# Mutating an antibody Fv against a BrnT family toxin

The site on this BrnT family toxin, from the Terrabacteria group, is chemically mixed. Lysines and arginines lie among acidic residues and a few hydrophobic side chains, spread over helices, strands and loops. An antibody has to cover this surface while making up for the water it strips from charged groups.

Target: MVYTDIQQWRCLVYIESLEIDDHILDKIETKHGITFEEVEEACLSDRRHIRRSREGLYKLFSQTAAGRYVLVVLVYLGSGNWKVVTAREMTDMERRLYSKATGGE

Starting Fv: VH: EVQLVESGGGLVQPKGSLKLSCAASGFTFSYFLMNWVRQAPGKGLEWVARIYSKKKNYVTYYADSVKDRFTISRDDSQSMLYLQMNNLKTEDTAMYYCVRGGDDYWGQGTSVTVSS VL: DIQMTQSPASLSASVGETVTITCRASGNIGNDLAWFQQKQGKSPQLLVYNAAILMDGVPSRFSGSGSGTQYSLKINSLQPEDFGSYYCQHWDPSSLTFGGGTKLEIK

The two are predicted to dock like this:
């Protein structure tokens, strides 16, 4: 169970499962150099920051265990179940947003 | 800050050779596949070559138009990407861009002109 | 190999208008499609990835849509800074494929 502070909802956001289609898994590893293990680390990190994006998706900003700055795009499936749409490293702008949201680095 | 800085462009005669460089900073270069993309004056974007990270065994791919004439390579210890261009033709005249995997960062480009 | 057909090749529009640029892929590309903006004399900039996800910092008047073989970039309420060239792009493990581009000019 992982906690996050979102703008209108200071509720517990928990992740019971992360689902990823095989072709998305292959794409994020091949195109972006990110493994599913790194996605799991990012999503379960105490230092994650989640924003709801346009179109009803969630952008999860976080770091892997090795300290990589990653963005995971998620859709909520209900009952703590989430599906990974894509994942990549953060841009400079996203890292600045993340640092501000998590108390600065 | 992520930066990609290309260099090594210039004026060269047909059938000549030129080696382009791209210096990367502000990110862990060794994690990313890298591409070269070019743009002839007044024309659209054309992919040239790709090199994968060490984790993917540095596998390379080339556009048909440059295969067997161009060689992409990288030096992860110096965070450098290279493009060796041999047997240059006038149709190779273009701005050459270094592009990070994910295509989110492009350098400013280096100009290559192949002319007599 | 997948071919990308982008239309129109050029487009004249006035500030405040809404425009749509399209890309058709020769086969299913599974939302592995991006849109780029290029202003004269500058490097291309990524606007949209995964067909519909905007990069942070891109104005909300831009939107991407589509699936399978048909994709569109829509720009609502054109602003002076939106004029320039636009490219779609498909990524695959062995190549990148760009559409032919759309030059968006002020009327």
């Amino acid at each position: 169970m992982v906690y996050t502070d979102i703008q209108q909802w200071r509720c517990l956001v928990y992740i019971e499962s992360l689902e990823i289609d095989d072709h998305i898994l292959d794409k994020i590893e091949t195109k972006h150099g990110i493994t599913f293990e790194e996605v799991e680390e990012a999503c379960l990190s105490d230092r994650r920051h989640i924003r709801r994006s346009r179109e009803g998706l969630y952008k999860l900003f976080s770091q892997t265990a090795a300290g990589r700055y990653v963005l995971v795009v998620l859709v909520y499936l209900g009952s703590g179940n989430w599906k990974v749409v894509t994942a990549r490293e953060m841009t400079d702008m996203e890292r600045r947003l993340y640092s501000k949201a998590t108390g600065g680095e | 800050e992520v930066q990609l800085v290309e260099s090594g462009g210039g004026l060269v005669q047909p059938k000549g050779s030129l080696k382009l460089s791209c210096a990367a900073s502000g990110f862990t270069f060794s994690y990313f596949l890298m591409n070269w993309v070019r743009q002839a004056p007044g024309k659209g974007l054309e992919w040239v070559a790709r090199i994968y990270s060490k984790k993917k065994n540095y596998v390379t791919y080339y556009a048909d138009s440059v295969k067997d004439r161009f060689t992409i390579s990288r030096d992860d210890s110096q965070s450098m990407l290279y493009l060796q261009m041999n047997n240059l033709k006038t149709e190779d005249t273009a701005m050459y861009y270094c592009v990070r995997g994910g295509d989110d960062y492009w350098g400013q480009g280096t100009s290559v002109t192949v002319s007599s | 190999d997948i071919q990308m057909t982008q239309s129109p090749a050029s487009l004249s529009a006035s500030v405040g208008e809404t425009v749509t640029i399209t890309c058709r892929a020769s086969g299913n590309i599974g939302n592995d499609l991006a849109w780029f903006q290029q202003k004269q004399g500058k490097s291309p900039q990524l606007l949209v990835y995964n067909a519909a996800i905007l990069m942070d910092g891109v104005p909300s008047r831009f939107s991407g849509s589509g699936s399978g073989t048909q994709y569109s970039l829509k720009i609502n309420s054109l602003q002076p800074e939106d004029f320039g060239s636009y490219y779609c792009q498909h990524w695959d493990p062995s190549s990148l494929t760009f559409g032919g581009g759309t030059k968006l000019e002020i009327k």

All structures and changes in binding described here are computed, not measured. Residues are numbered sequentially along each chain, not by an antibody numbering scheme. Each round mutates the parent sequence, meaning the best design so far, and is compared with it.

## Round 1: heavy-chain Gly102Lys

Predicted affinity falls sharply. Gly102, in CDR-H3, lies just within reach of the target's Lys31 and His32, and with lysine there the complex cannot be modelled reliably. A long cationic side chain probably lacks room and may also be repelled by Lys31. The starting design remains the parent sequence.

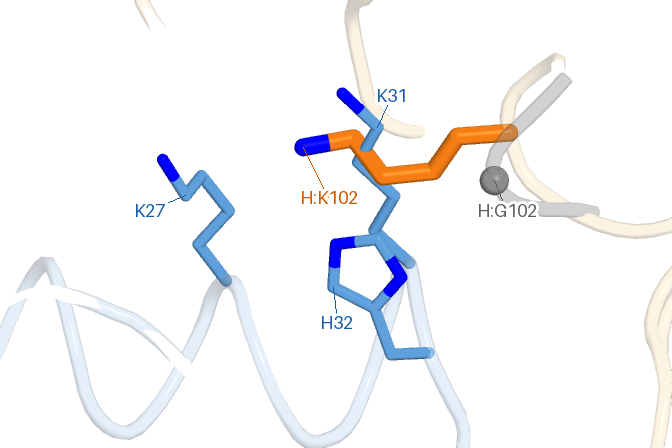
Heavy-chain Gly102Lys laid onto the earlier pose near target Lys27, Lys31 and His32, with the old side chain in gray, the new one in orange and the target's residues in blue. These views use one predicted model apiece and draw its polar contacts as dashes; the text follows the consensus of the predictions, so the two can differ.

## Round 2: heavy-chain Tyr52Leu / light-chain Asp56Leu

This pair is computed to be favorable and becomes the parent sequence. In CDR-H2, Leu52 rests against target Thr30 as the tyrosine does. In CDR-L2, Asp56 forms salt bridges with the target's Arg51 and Lys59 but sits close to its like-charged Glu94. Leucine gives up those bridges and lies against Met93, Glu94 and Leu97 on a target helix.

Elsewhere, heavy-chain Leu33 gains contact with target Thr30 and light-chain Trp91 with Lys27, while heavy-chain Val2 stops packing against Asp92 and light-chain Asn50 loses its hydrogen bond to Lys27. Trading repulsion for hydrophobic contact is a plausible source of the gain, but neither mutation is tested alone.

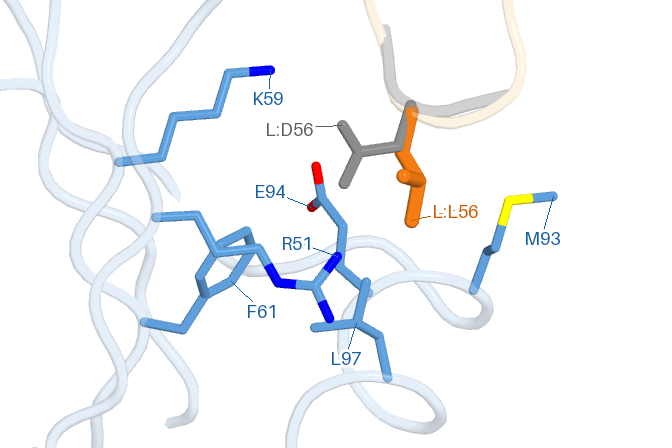
Light-chain Asp56Leu with target Arg51, Lys59, Met93, Glu94 and Leu97.

## Round 3: light-chain Leu56Asp/Trp91Phe

Computed binding goes down, and the pair is dropped. Asp56 recovers its salt bridges to target Arg51 and Lys59, along with its awkward proximity to Glu94, and leaves Met93 and Leu97. In CDR-L3, Trp91 spans the target's Lys27, Thr30 and Lys31, whereas the smaller phenylalanine reaches only the lysines. Either loss of packing could be responsible.

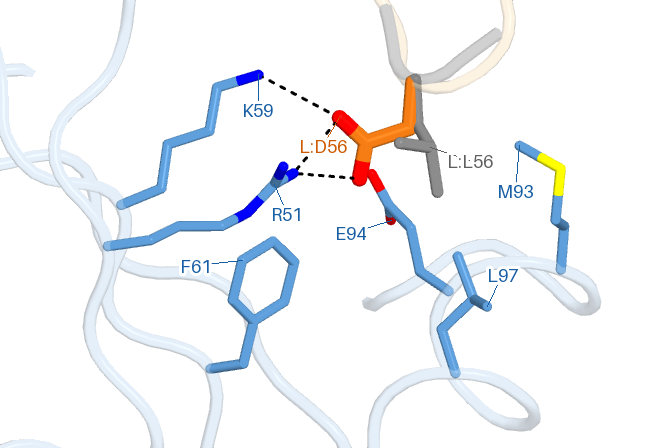
Light-chain Leu56Asp with target Arg51, Lys59, Met93, Glu94 and Leu97.

## Round 4: light-chain Ile53Asp

The mutation is computed to be strongly unfavorable and is discarded. Ile53, in CDR-L2, covers Leu57 and Val73, a hydrophobic patch on the target's strands. The aspartate variant has no dependable binding mode, likely because a carboxylate is costly to bury against aliphatic side chains.

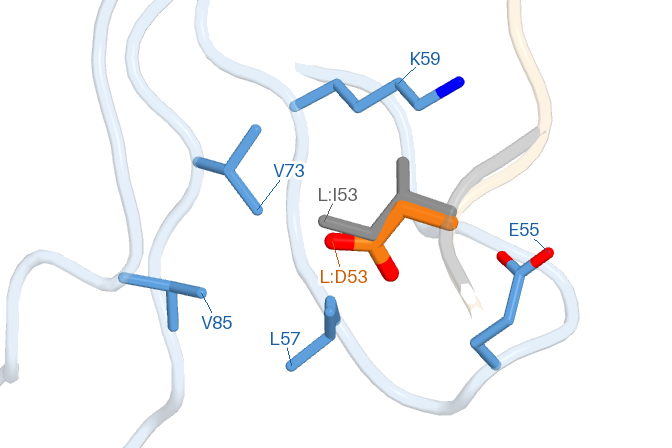
Light-chain Ile53Asp laid onto the earlier pose near target Leu57 and Val73.

## Round 5: light-chain Tyr49Lys/Asn50Ile

This variant is expected to be a much weaker binder and is not kept. Framework Tyr49 lies against target Arg88 and hydrogen-bonds to it, while Asn50 in CDR-L2 only grazes Lys27 and Val85. After mutation the Fv docks differently: Lys49 contacts target Leu77 and bonds to its backbone, and Ile50 meets Tyr76, Leu77 and Gly78. A lysine facing Arg88 may destabilize the original arrangement, although the isoleucine could contribute too.

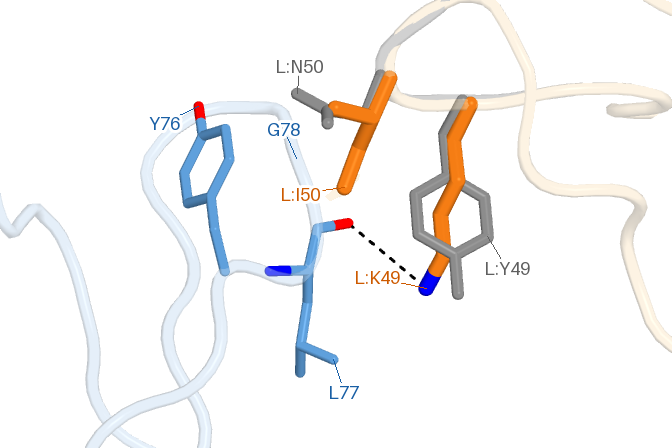
Light-chain Tyr49Lys/Asn50Ile near target Tyr76, Leu77 and Gly78, with the old binder laid onto the new pose.

## Round 6: light-chain Ala52His

Predicted affinity is essentially unchanged, so alanine stays. This CDR-L2 residue skims target Glu55, and histidine adds only a glancing contact with Leu57. The position appears to lie at the rim, where a ring fits but finds little to hold.

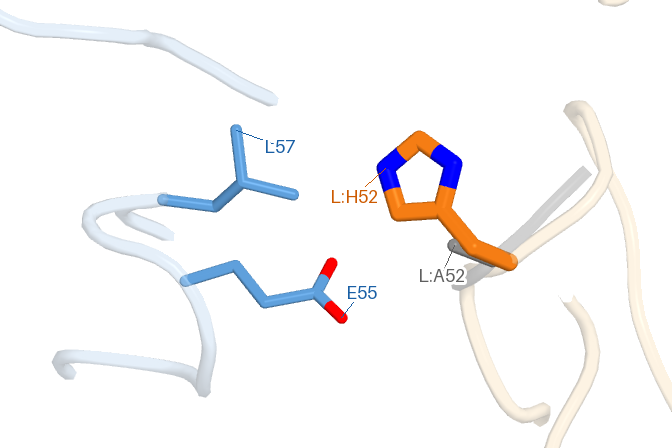
Light-chain Ala52His with target Glu55 and Leu57.

## Round 7: heavy-chain Leu33Ser / light-chain Trp91Tyr

Computed binding drops steeply, and both mutations are rejected. Leu33, in CDR-H1, presses on target Thr30 and Lys31, and Trp91 covers the same residues plus Lys27. No reliable complex emerges for the variant. Both replacements are smaller and carry a hydroxyl, so together they probably remove too much nonpolar cover from this helix.

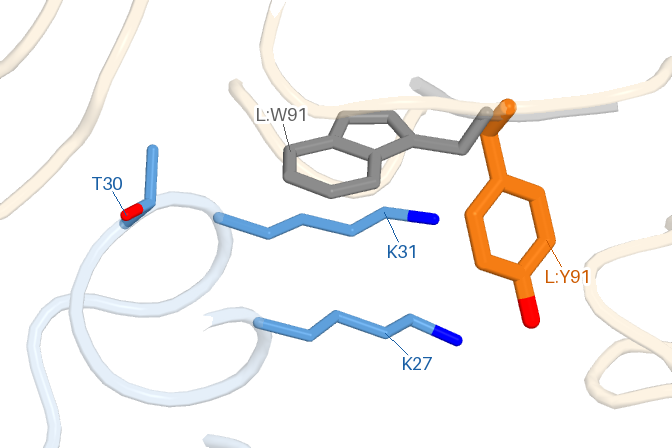
Light-chain Trp91Tyr laid onto the earlier pose near target Lys27, Thr30 and Lys31.

## Round 8: light-chain Tyr49Leu

Predicted affinity is lower, and tyrosine is retained. Leucine cannot make the hydrogen bond to target Arg88 and hardly reaches that residue. Heavy-chain Lys56 also loses its salt bridge to target Glu29. Hydrophobicity alone seems insufficient here: an arginine is better served by a flat ring with a polar tip.

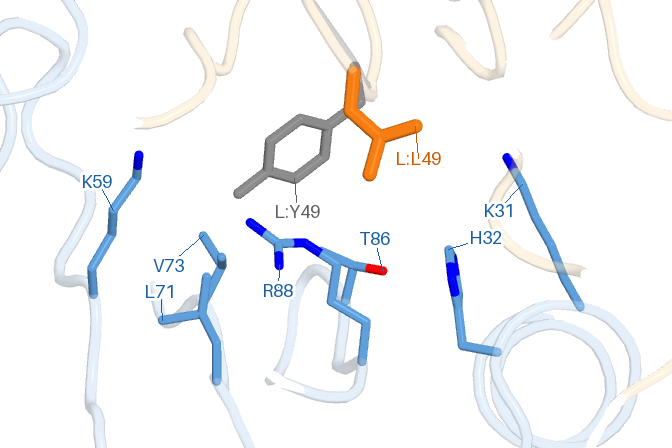
Light-chain Tyr49Leu with target Arg88 and neighbors including Leu71, Val73 and Thr86.

## Round 9: light-chain Leu56Phe

The change is computed to be about neutral, and leucine stays. Phenylalanine keeps the contacts with target Met93, Glu94 and Leu97 and extends to Tyr3, while heavy-chain Glu1 is no longer close to the like-charged target Asp92. Neither difference yields a net gain, suggesting that leucine already supplies the useful hydrophobic contact.

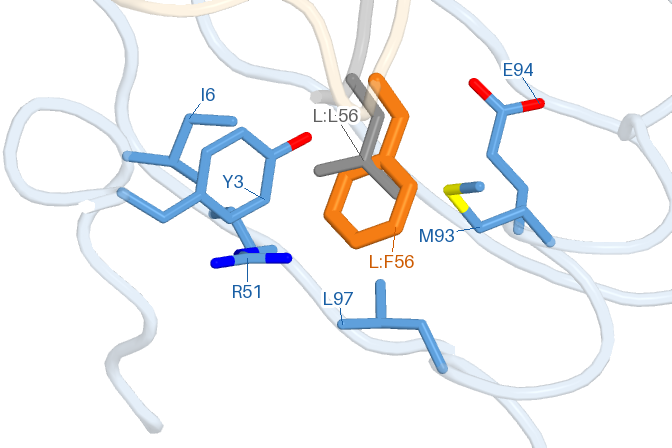
Light-chain Leu56Phe with target Tyr3, Met93, Glu94 and Leu97.

## Round 10: heavy-chain Tyr105Phe

Computed binding holds level, and the parent sequence stands. Tyr105, in CDR-H3, rests on target Thr91 and hydrogen-bonds to both the backbone and side chain of Asp92. Phenylalanine keeps only the Thr91 contact. Meanwhile, heavy-chain Leu33 gains a backbone hydrogen bond with target Lys31, and heavy-chain Lys56 leaves Glu29. The ring may matter more than its hydroxyl, or these shifts may cancel out.

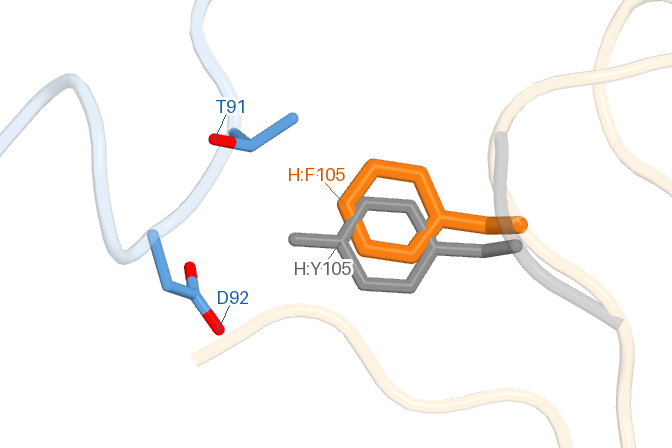
Heavy-chain Tyr105Phe with target Thr91 and Asp92.

## Round 11: heavy-chain Gly101Ser

Predicted affinity falls, so glycine is kept. Gly101 in CDR-H3 has only marginal contact with target Lys31, whereas serine packs against it and hydrogen-bonds to its backbone. However, three heavy-chain interactions disappear: Leu52 with target Thr30, the Lys56 salt bridge to Glu29, and the Tyr105 bond to the Asp92 side chain. Even a small side chain here may nudge the heavy chain out of position, costing more than the new bond returns.

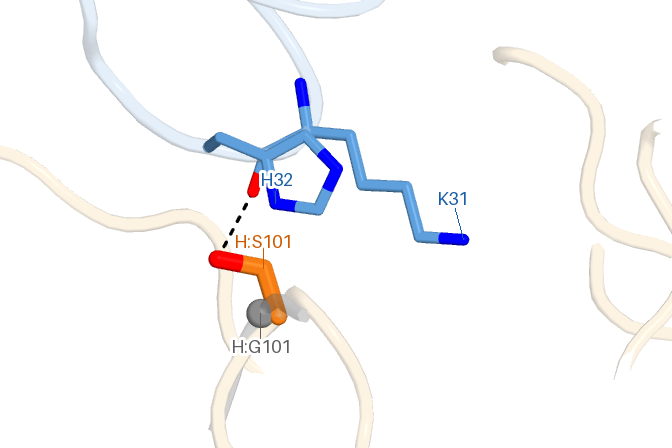
Heavy-chain Gly101Ser with target Lys31 and His32.

## Round 12: light-chain Trp91Pro

Predicted affinity is far lower, and the mutation is dropped. The indole that lies across target Lys27, Thr30 and Lys31 is gone, and the variant finds no credible docking arrangement. Proline offers much less surface to the lysines' methylene chains and may also distort CDR-L3.

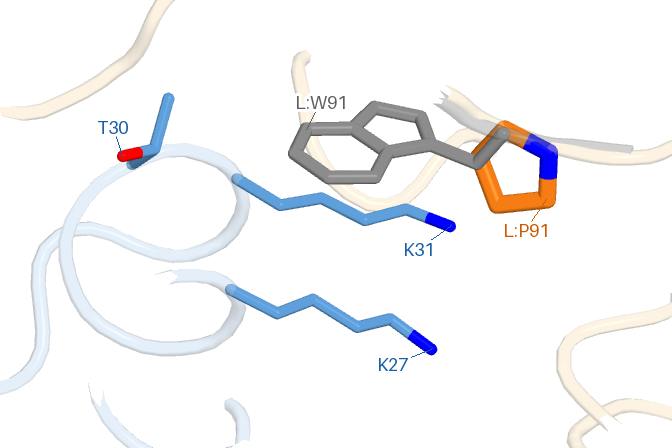
Light-chain Trp91Pro laid onto the earlier pose near target Lys27, Thr30 and Lys31.

## Round 13: heavy-chain Tyr31Ala/Gly101Asp

The combination is computed to be highly unfavorable and is set aside. Tyr31, in CDR-H1, lies against target Arg68, which alanine is probably too short to reach. Aspartate might seem a match for nearby target Lys31, but it adds bulk where even serine is unfavorable. With no trustworthy model of the complex, the two effects cannot be separated.

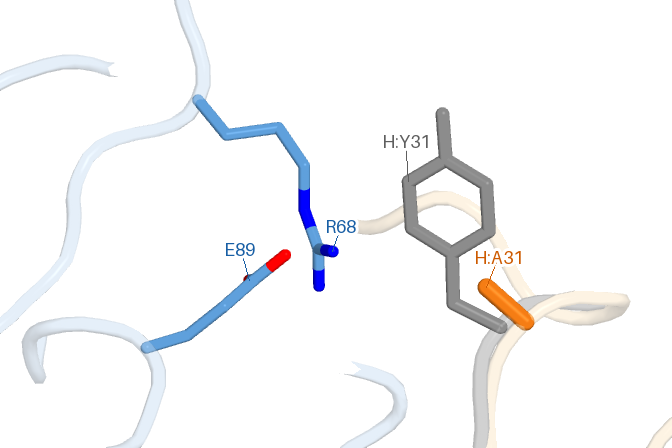
Heavy-chain Tyr31Ala laid onto the earlier pose near target Arg68 and Glu89.

## Round 14: light-chain Ile53Arg

Computed binding goes down sharply, and isoleucine stays. Like aspartate, arginine in place of the side chain covering target Leu57 and Val73 leaves the binding mode uncertain. Since charges of both signs fare badly, the likeliest explanation is that this patch needs a nonpolar partner.

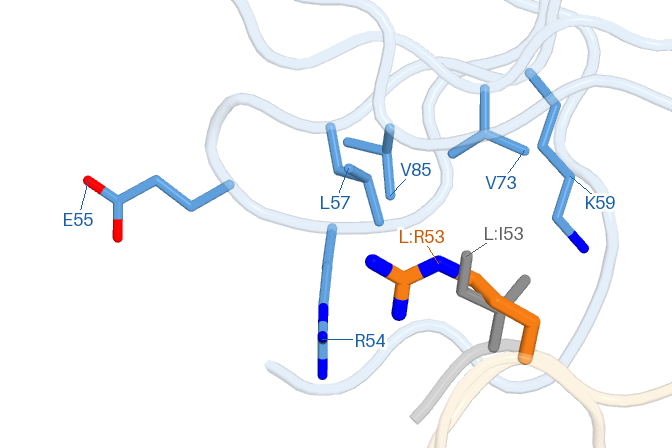
Light-chain Ile53Arg with target Leu57, Val73 and neighbors including Glu55 and Lys59.

## Round 15: light-chain Asn50His

Predicted affinity barely moves, and asparagine is retained. Histidine turns faint contacts with target Lys27 and Val85 into firmer packing on Val85. On the heavy chain, Lys56 loses its salt bridge to target Glu29 and Tyr105 its bond to the Asp92 side chain, which may offset the local gain.

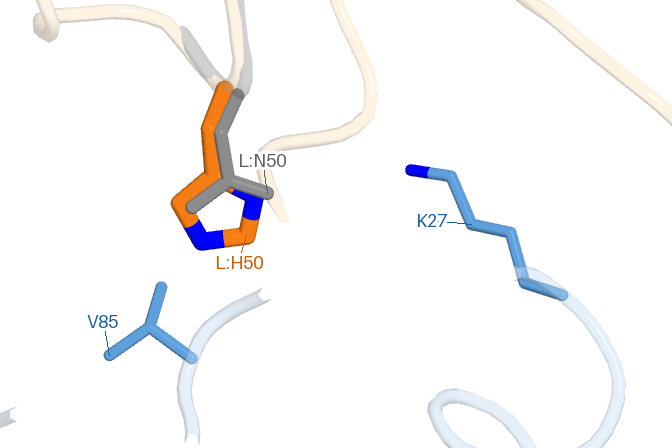
Light-chain Asn50His with target Lys27 and Val85.

## Round 16: heavy-chain Phe32Tyr/Gly102Ser

This variant is expected to be a weaker binder and is not carried forward. Phe32, in CDR-H1, lies against target Glu89. Tyrosine keeps that contact, adds a hydrogen bond to Glu89 and reaches target His32. Ser102, like glycine, only brushes target Lys31 and His32, while heavy-chain Leu52 and Lys56 stop packing against Thr30 and Glu29, respectively. The serine may disturb CDR-H3, but the tyrosine cannot be ruled out as the cause.

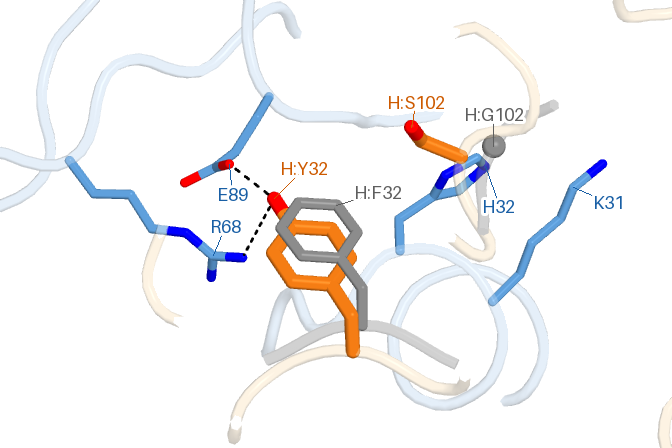
Heavy-chain Phe32Tyr/Gly102Ser with target Lys31, His32, Arg68 and Glu89.

## Round 17: heavy-chain Phe32Arg

Predicted affinity rises, and this variant becomes the parent sequence. Phenylalanine offers target Glu89 only packing. Arginine preserves that, forms a salt bridge with the carboxylate, and both contacts target His32 and hydrogen-bonds to its backbone. The gain belongs to this single mutation, probably because the guanidinium satisfies a charged and a neutral acceptor at once.

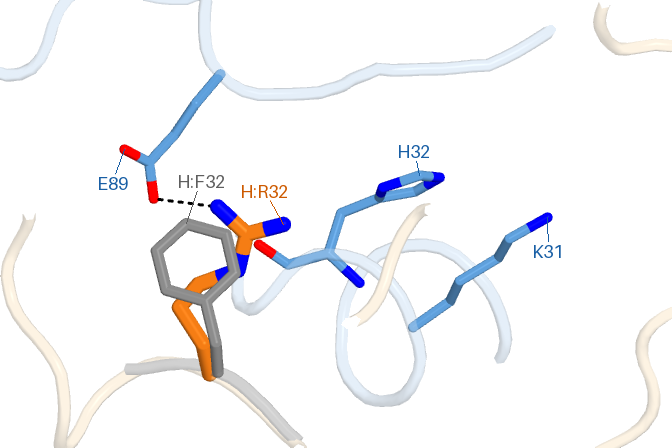
Heavy-chain Phe32Arg with target Lys31, His32 and Glu89.

## Round 18: heavy-chain Tyr105Arg

Predicted affinity falls by a wide margin, and tyrosine is kept. Arginine forms a salt bridge with target Asp92 but gives up the packing on Thr91 and the tyrosine's hydrogen bonds. Light-chain Phe62 also loses a backbone hydrogen bond to target Arg54. Given that phenylalanine is tolerated, the missing aromatic ring is the likely problem, and an ion pair does not make up for it.

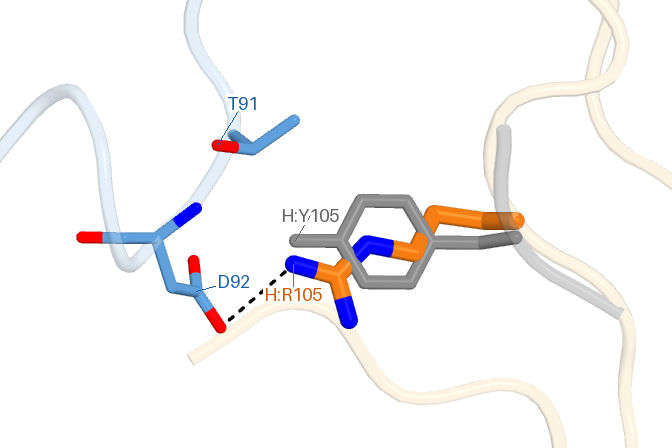
Heavy-chain Tyr105Arg with target Thr91 and Asp92.

## Final design

The best design carries heavy-chain Phe32Arg/Tyr52Leu and light-chain Asp56Leu. Its predicted affinity is far higher than that of the starting Fv, and its interface is modelled with confidence.

Final Fv: VH: EVQLVESGGGLVQPKGSLKLSCAASGFTFSYRLMNWVRQAPGKGLEWVARILSKKKNYVTYYADSVKDRFTISRDDSQSMLYLQMNNLKTEDTAMYYCVRGGDDYWGQGTSVTVSS VL: DIQMTQSPASLSASVGETVTITCRASGNIGNDLAWFQQKQGKSPQLLVYNAAILMLGVPSRFSGSGSGTQYSLKINSLQPEDFGSYYCQHWDPSSLTFGGGTKLEIK

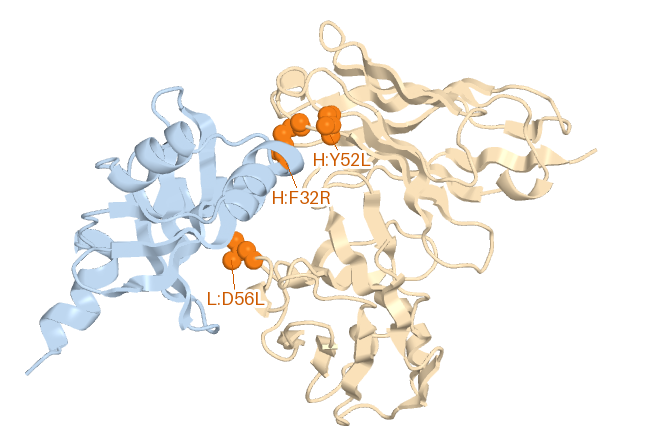
The whole final complex, with the target in pale blue, the binder in pale orange and the side chains that differ from the start as orange spheres.

## What this target wants from a binder

The predictions favor broad nonpolar cover for the target helix bearing Lys27, Thr30 and Lys31. Light-chain Trp91 provides it together with heavy-chain Leu33 and Leu52. Charged partners flank this cover, though they are not tested by mutation: light-chain Asp32 pairs with target Lys27 and Lys31, and heavy-chain Lys56 with Asp26 and Glu29.

On the light chain, the models also favor isoleucine at 53 over target Leu57 and Val73, tyrosine at 49 against Arg88, and leucine or phenylalanine at 56 against Met93 and Leu97. On the heavy chain, they favor arginine at 32 to engage target Glu89 and His32, an aromatic ring at 105 on Thr91, and glycines at 101 and 102. Histidine at light-chain 50 or 52 makes little computed difference.

The predictions argue against charge at light-chain 53, smaller replacements for light-chain Trp91 or Tyr49, and added side chains at the two CDR-H3 glycines. A new salt bridge or hydrogen bond is favored where the surrounding packing survives, as with heavy-chain Arg32, and not where that packing is given up to make it.